# Binder mutations against a DUF1462 family protein

The target is a DUF1462 family protein from Ignavibacteria.

Target sequence: MQSKIKLQIFGMPIAACDENKTWRAASNMVFRKITDKFGSIVECEYIELYSPESFSHSEVMKLLKENNEKPPYIFINNELVKSNGKLSERVIITEIEKVFLINTKGNT

Starting minibinder: HPAASAATQREKRRRERRILRQLRELQREYRRVIRLLAAASAGSSEERAELRAEIKRLQKRFVDVYDEMQAVKQQ

Modelled complex:
């Protein structure tokens, strides 16, 4: 029974990360690449900021209240790994691989 | 207190439901204003500035509603 890795991207509703793409659409493109590489062991979820769903994420609400870190917020296993700027699948893959290395070394 | 707990929990749940209704309305309004801003990309800079100001006001209201929910949950 392998521990699943949770990848969550919290993005602004509707607003384009570029002129032709919403943050949700950009996130879903990243999620497809993550799923292609890691399979179902990585569970991917997009959460719209300023939504009822975001209420259950107190660390995200703290980020919004403090306004020091700009969205999008990328969480892996409930830890913020990146904020602000474009979504980079390469950066996200690197962060996921760090988690695999930690888990694998601890489970030998 | 078991008895106080039962009556207090009913009141708390009623408040939580009211807050959730406010939140759903707020989200709907927020999405509407963001769509207006996207549609106004070729519009006047004054119109866009007004929509951005409205977005900031709604974001603050969202945080205020969240804080209200947290206060209710502590009761």
């Amino acid at each position: 029974m392998q521990s699943k890795i949770k990848l969550q991207i919290f993005g602004m509703p509707i607003a384009a990360c570029d002129e032709n793409k919403t943050w949700r659409a950009a996130s879903n493109m990243v999620f497809r690449k993550i799923t292609d590489k890691f399979g179902s062991i990585v569970e991917c979820e997009y959460i719209e900021l300023y939504s009822p769903e975001s209420f259950s994420h107190s660390e995200v609400m703290k980020l919004l209240k403090e306004n020091n870190e700009k969205p999008p917020y990328i969480f892996i296993n409930n830890e913020l790994v990146k904020s602000n700027g474009k979504l980079s699948e390469r950066v996200i893959i690197t962060e996921i691989e760090k988690v695999f290395l930690i888990n694998t070394k601890g489970n030998t | 207190h078991p008895a106080a707990s039962a009556a207090t929990q009913r009141e708390k749940r009623r408040r939580e439901r009211r807050i959730l209704r406010q939140l759903r309305e707020l989200q709907r309004e927020y999405r509407r204003v963001i769509r207006l801003l996207a549609a106004a990309s070729a519009g006047s800079s004054e119109e866009r500035a007004e929509l951005r100001a409205e977005i900031k006001r709604l974001q603050k209201r969202f945080v205020d509603v969240y804080d209200e929910m947290q206060a209710v949950k502590q009761q």

All structures and outcomes here are model predictions, and experiments might show otherwise.

## Arginine in place of Phe62

If Arg62 is engineered into this binder, the target is predicted to find it a far looser partner. Phe62, on the binder's second helix, rests against the target's Tyr50, Ser51, Phe55 and Met61, whereas the variant has no reliable placement. A charged side chain probably suits this largely nonpolar site poorly. The starting design remains the running best.

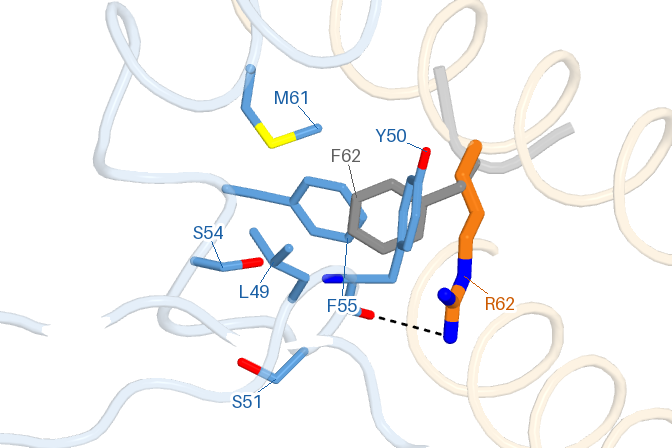
Arginine in place of Phe62 near the target's Tyr50, Phe55 and Met61, with the old side chain gray, the new one orange and target residues blue. Each close-up shows one of several predicted models, with close polar atoms joined by dashes; the text goes by what most predictions agree on, which may be fewer bonds.

## Valine in place of Ile34, isoleucine in place of Gln59

This variant is predicted to show much weaker binding than the running best, and is dropped. Ile34, on the first helix, touches the target's Pro13 and Ile14, while Gln59 meets its Tyr50. The mutations shorten one side chain and strip the other of its polar tip, but with no dependable complex to inspect, neither can be singled out.

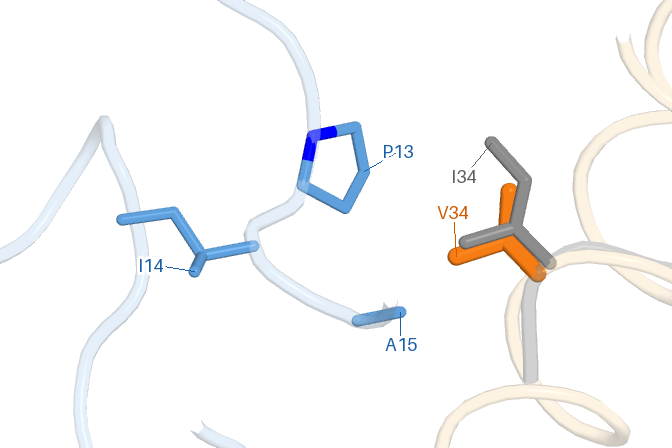
Valine in place of Ile34, beside the target's Pro13, Ile14 and Ala15.

## Glutamate in place of Ala42, leucine in place of Val65

If the binder undergoes these mutations, its complex is expected to form about as readily, and the running best stands. Binder position 42 lies in a loop and makes no lasting contact before or after. Leu65 only grazes the target's Phe55, which Val65 packs against, so the extra carbon appears to add nothing useful.

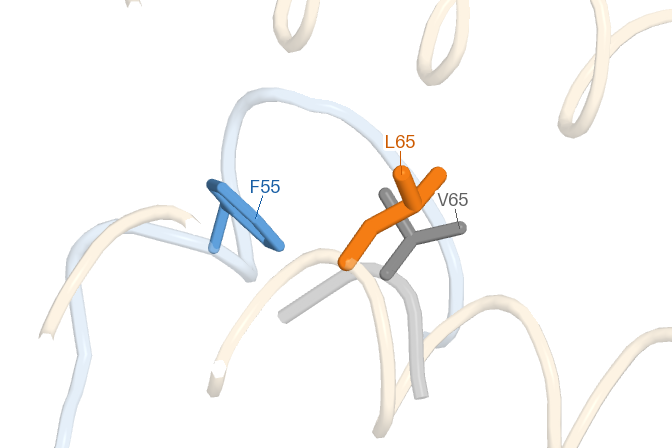
Leucine in place of Val65, beside the target's Phe55.

## Isoleucine in place of Gln27, asparagine in place of Phe62

Model output for this pair: severely impaired binding, so neither is kept. Gln27 hydrogen-bonds to the target's Glu48 and lies against its Ser51 and Pro52. Isoleucine cannot make that bond, and asparagine lacks the broad face of Phe62. Either loss could explain why the variant finds no convincing position on the target.

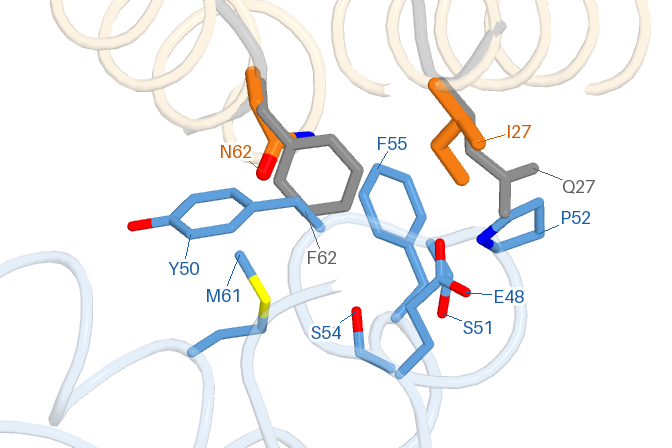
Isoleucine in place of Gln27 and asparagine in place of Phe62, overlaid on the earlier pose near the target's Glu48, Tyr50 and Phe55.

## Valine in place of Leu23, glutamate in place of Gln59

With Val23 and Glu59 in place, the binder is predicted to outperform the running best, and both are carried forward. Val23 still meets the target's Pro52 and Phe55, and Glu59 still meets its Tyr50, while the binder's Arg35 loses touch with the target's Ile14. These contacts do not explain the gain or reveal which mutation supplies it.

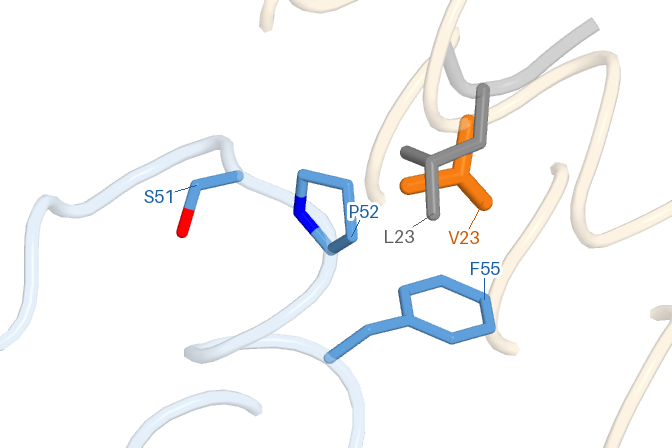
Valine in place of Leu23, beside the target's Ser51, Pro52 and Phe55.

## Tryptophan in place of Tyr30, asparagine in place of Arg31

If Trp30 and Asn31 are engineered into the binder, the target is expected to hold it much more loosely, so both are discarded. Trp30 keeps the tyrosine's contacts with the target's Pro13 and Tyr50 but not Met12. The short, neutral Asn31 gives up the salt bridge to the target's Glu48 without replacing it. Either change may contribute.

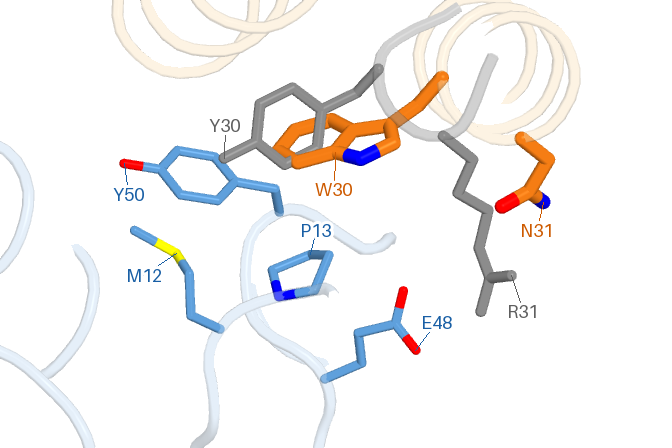
Tryptophan in place of Tyr30 and asparagine in place of Arg31, near the target's Met12, Pro13, Glu48 and Tyr50.

## Histidine in place of Arg24

The His24 variant is expected to show stronger binding than the running best, and takes its place. On the binder's first helix, Arg24 only brushes the target's Pro52, whereas histidine settles against it. A compact aromatic ring probably makes a better partner for proline than a long, flexible chain does.

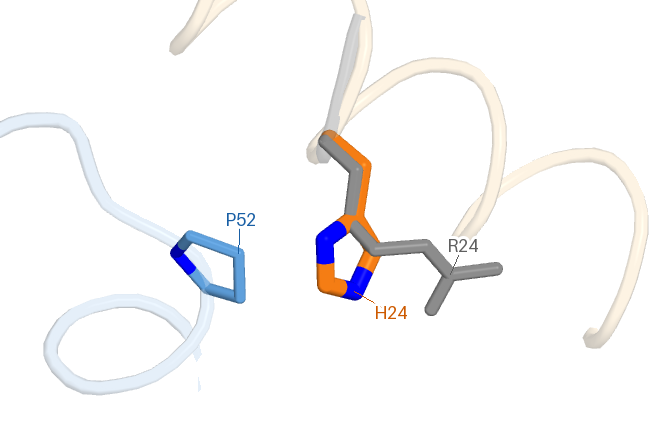
Histidine in place of Arg24, beside the target's Pro52.

## Isoleucine in place of Phe62

If the binder takes Ile62, its complex is predicted to form far less readily, so Phe62 stays. Isoleucine reaches the target's Tyr50 and Phe55 but no longer Ser51 or Met61. The binder's Leu20 and Val65 also lose the target's Phe55, and Tyr66 loses its Ser58. Hydrophobicity alone seems insufficient here: the site appears to need an aromatic ring's length and flatness.

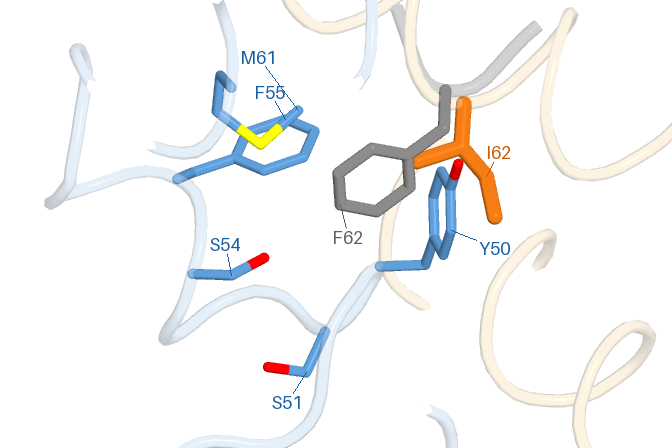
Isoleucine in place of Phe62, among the target's Tyr50, Ser51, Phe55 and Met61.

## Valine in place of Glu59 and of Met69

Model output for the two valines: greatly impaired binding, and the variant is set aside. Val59 still touches the target's Tyr50, and Val69 its Phe55. The binder's Gln27 trades the target's Pro52 for Tyr50, and Val23 gains its Ser51. These shifts explain little, though valine's weak preference for helices could unsettle the second helix.

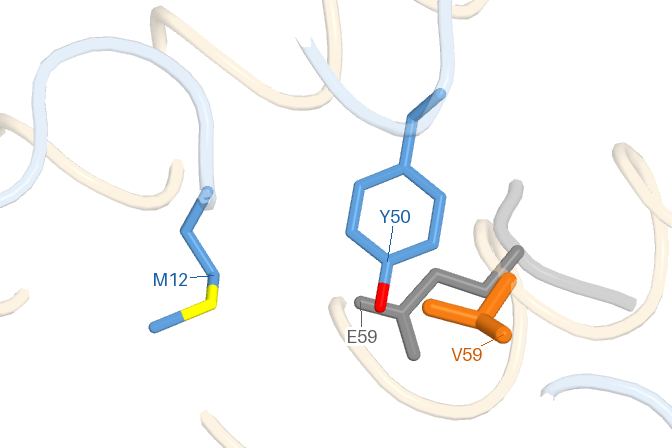
Valine in place of Glu59, near the target's Met12 and Tyr50.

## Histidine in place of Arg31, tyrosine in place of Glu59

With His31 and Tyr59 in place, the binder falls far below the running best in predicted binding, and neither is retained. His31 meets the target's Glu48 through a hydrogen bond instead of a salt bridge, and Tyr59 reaches its Met12 as well as Tyr50. Binder Leu37 gains the target's Ala15, but Leu20 loses its Phe55 and Tyr66 its Ser58. The bulkier Tyr59 might shift the binder, though the pair leaves the cause open.

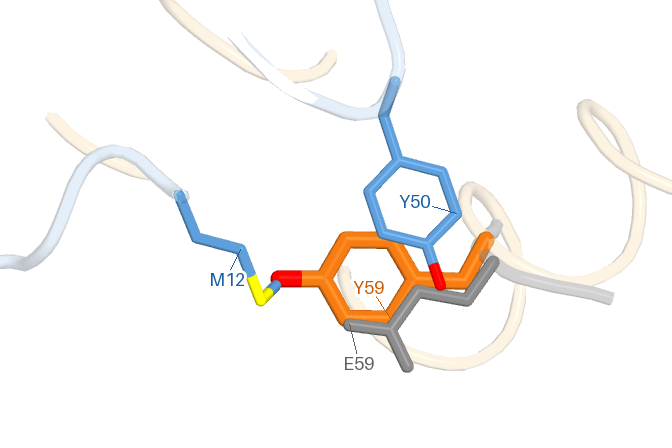
Tyrosine in place of Glu59, near the target's Met12 and Tyr50.

## Methionine in place of Val23, valine in place of Tyr66

If Met23 and Val66 are built into the binder, the target is predicted to find it a much looser partner, so the running best holds. Val23 fits against the target's Pro52 and Phe55, and Tyr66 spans its Phe55, Ser58 and Met61. The variant cannot be placed with confidence. Methionine may crowd the first site, or valine may leave the second uncovered.

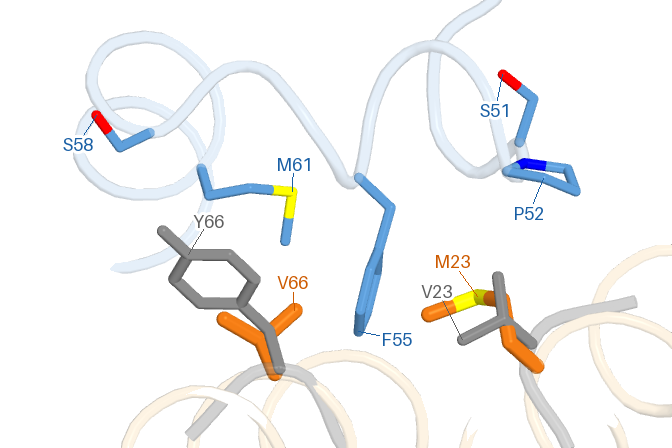
Methionine in place of Val23 and valine in place of Tyr66, overlaid on the earlier pose near the target's Pro52, Phe55 and Met61.

## Arginine in place of Leu20, histidine in place of Glu59

This variant is predicted to bind on par with the running best, and is not adopted. Arg20 abandons leucine's contact with the target's Phe55. His59 packs against the target's Tyr50 and Leu64, hydrogen-bonding to the former and to the latter's backbone. Binder Gln27 gains the target's Tyr50, while Phe62 loses its Ser51. Gains and losses may cancel, or each may matter little.

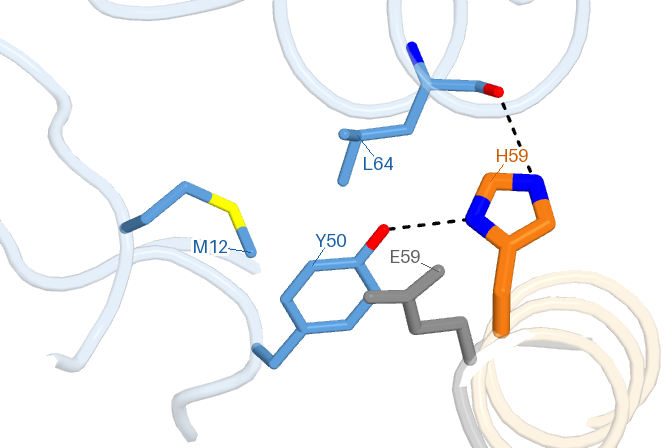
Histidine in place of Glu59, near the target's Met12, Tyr50 and Leu64.

## Isoleucine in place of Gln27, threonine in place of Tyr30

If the binder undergoes both mutations, its complex is expected to form much less readily, and they go no further. No trustworthy pose emerges. Isoleucine cannot reproduce Gln27's hydrogen bond to the target's Glu48, and threonine is probably too small to bridge the target's Pro13 and Tyr50 as Tyr30 does. Their separate costs are unknown.

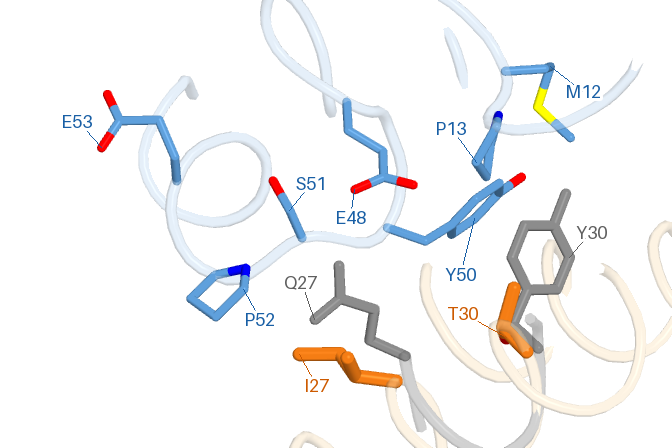
Isoleucine in place of Gln27 and threonine in place of Tyr30, overlaid on the earlier pose near the target's Pro13, Glu48 and Tyr50.

## Tryptophan in place of Tyr30, glutamate in place of Arg31

Model output for Trp30 with Glu31: sharply impaired binding, so both are left behind. Trp30 keeps the target's Pro13 and Tyr50 and adds Met12. The target's Glu48, however, loses both its salt bridge to binder position 31 and its hydrogen bond from Gln27. Repulsion between the glutamates is plausible, but tryptophan's own effect remains unresolved.

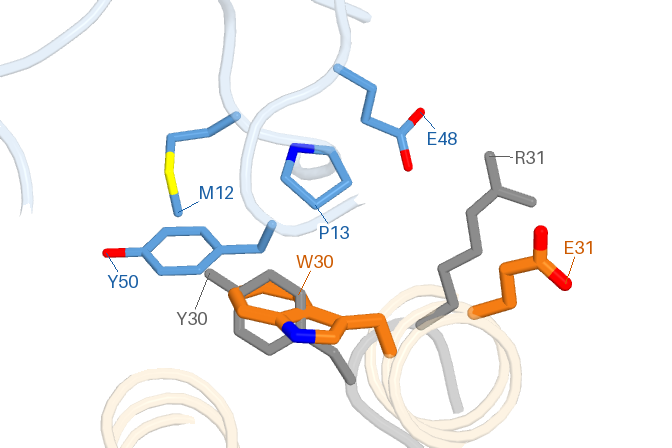
Tryptophan in place of Tyr30 and glutamate in place of Arg31, near the target's Met12, Pro13, Glu48 and Tyr50.

## Glutamine in place of Arg31

With Gln31 in place, the binder roughly matches the running best in predicted binding, and Arg31 is retained. A hydrogen bond to the target's Glu48 replaces the salt bridge, while the binder's Gln27 loses its own bond to that residue. Positive charge therefore seems dispensable, and a neutral donor with enough reach can serve.

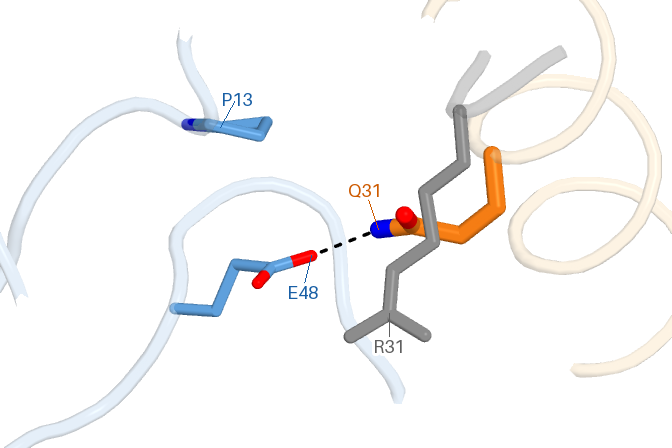
Glutamine in place of Arg31, near the target's Pro13 and Glu48.

## Glutamate in place of Ile19, serine in place of His24

If Glu19 and Ser24 are engineered into the binder, the target is expected to grip it far more loosely, so neither is kept. Ile19's light touch on the target's Phe55 disappears, as do Leu20's contact there and His24's with the target's Pro52. Serine's small size and glutamate's charge may both work against covering this nonpolar patch.

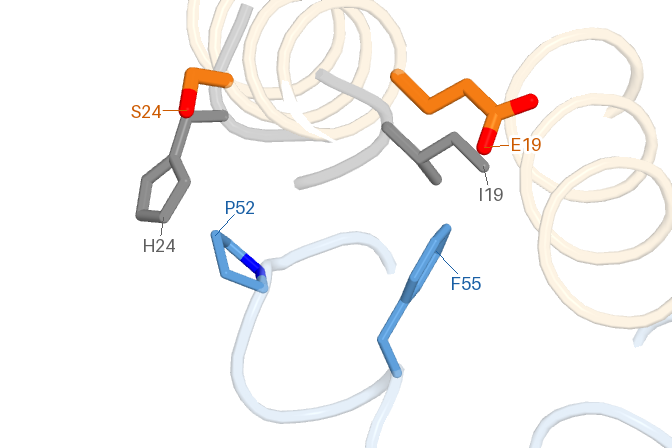
Glutamate in place of Ile19 and serine in place of His24, near the target's Pro52 and Phe55.

## Asparagine in place of Arg31, methionine in place of Asp67

This variant is expected to bind much more weakly than the running best, and is dropped. Both original salt bridges go: Asn31 merely skims the target's Pro13 and Glu48, and Met67 rests against its Lys65 without a complementary charge. Binder Gln27, Leu20 and Tyr66 lose the target's Glu48, Phe55 and Ser58, respectively. Asparagine may be too short where glutamine suffices, but removing Asp67 could matter as much.

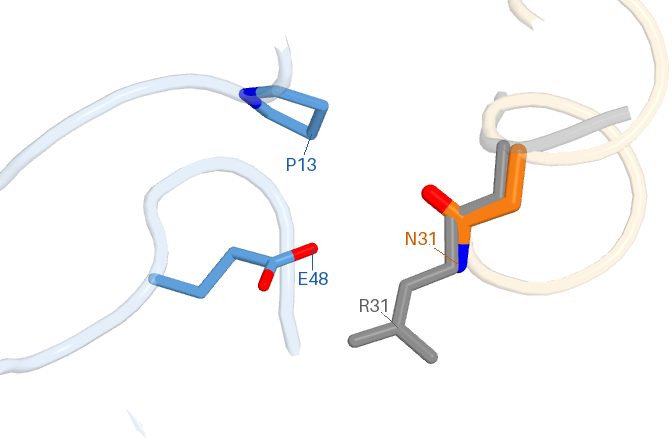
Asparagine in place of Arg31, near the target's Pro13 and Glu48.

## Leucine in place of Val23, glutamine in place of His24

If the binder takes Leu23 and Gln24, its complex is predicted to form far less readily, so Val23 and His24 stay. The restored leucine touches the target's Phe55 but not Pro52, which Gln24 scarcely reaches, and binder Leu20 loses the target's Phe55. Poorer coverage of the proline is a likely cause, to which both mutations may contribute.

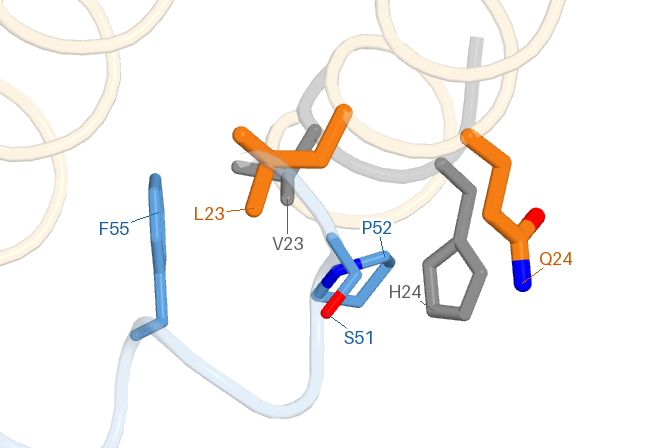
Leucine in place of Val23 and glutamine in place of His24, near the target's Ser51, Pro52 and Phe55.

## Tyrosine in place of Phe62, tryptophan in place of Tyr66

Model output for Tyr62 with Trp66: improved binding, making this the running best. Tyr62 preserves the phenylalanine's packing and adds hydrogen bonds to the target's Ser54 and the backbone of its Ser51 and Phe55. Trp66 still covers the target's Phe55, Ser58 and Met61, and also bonds to the Phe55 backbone. Both rings offer a polar group without sacrificing packing, which probably explains the gain, though their shares cannot be separated.

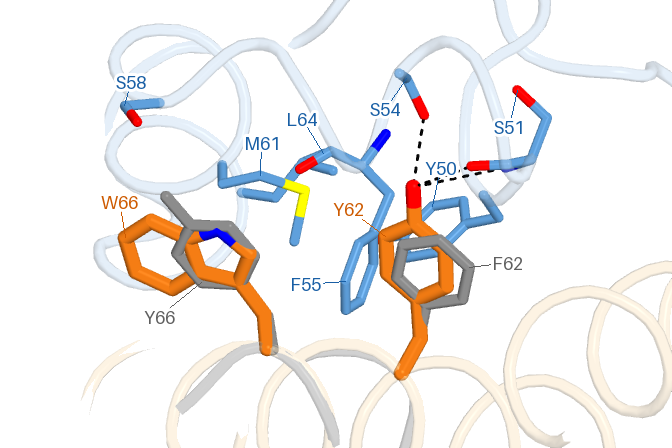
Tyrosine in place of Phe62 and tryptophan in place of Tyr66, among the target's Tyr50, Ser51, Ser54, Phe55, Ser58 and Met61.

## What the target wants from a binder

The overall best design carries Val23, His24, Glu59, Tyr62 and Trp66. It has a confidently modelled interface and far better predicted binding than the starting design.

Final sequence: HPAASAATQREKRRRERRILRQVHELQREYRRVIRLLAAASAGSSEERAELRAEIKRLEKRYVDVWDEMQAVKQQ

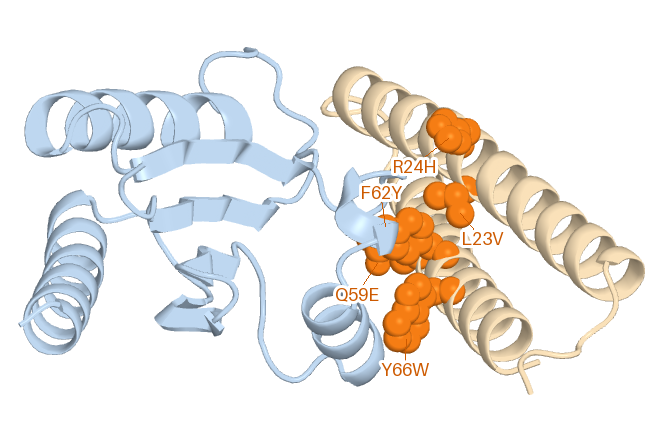
The final complex, with the target pale blue, the binder pale orange and side chains that differ from the start as orange spheres.

The predictions favor aromatic side chains at binder positions 62 and 66, covering the target's surface around Phe55 and Met61, ideally with groups that hydrogen-bond to its backbone. Arginine or isoleucine at 62 is enough alone to cause a large predicted loss. Over the target's Pro52, histidine is favored at binder position 24, alongside a compact valine at 23 whose benefit appears only together with Glu59.

Toward the target's Glu48, binder position 31 does best with a long hydrogen-bond donor, arginine or glutamine. Position 59, beside the target's Tyr50, accommodates glutamine, glutamate or histidine. The predictions also support keeping the binder's Gln27 near Glu48, Tyr30 and Ile34 against Pro13, and Asp67 opposite Lys65, although each is only ever changed as part of a pair.

The changes to avoid are those that shrink the interface rings, uncover the target's Pro52 or set a negative charge opposite its Glu48. Extra contacts alone are a poor guide, since several variants gain them without any improvement in predicted binding.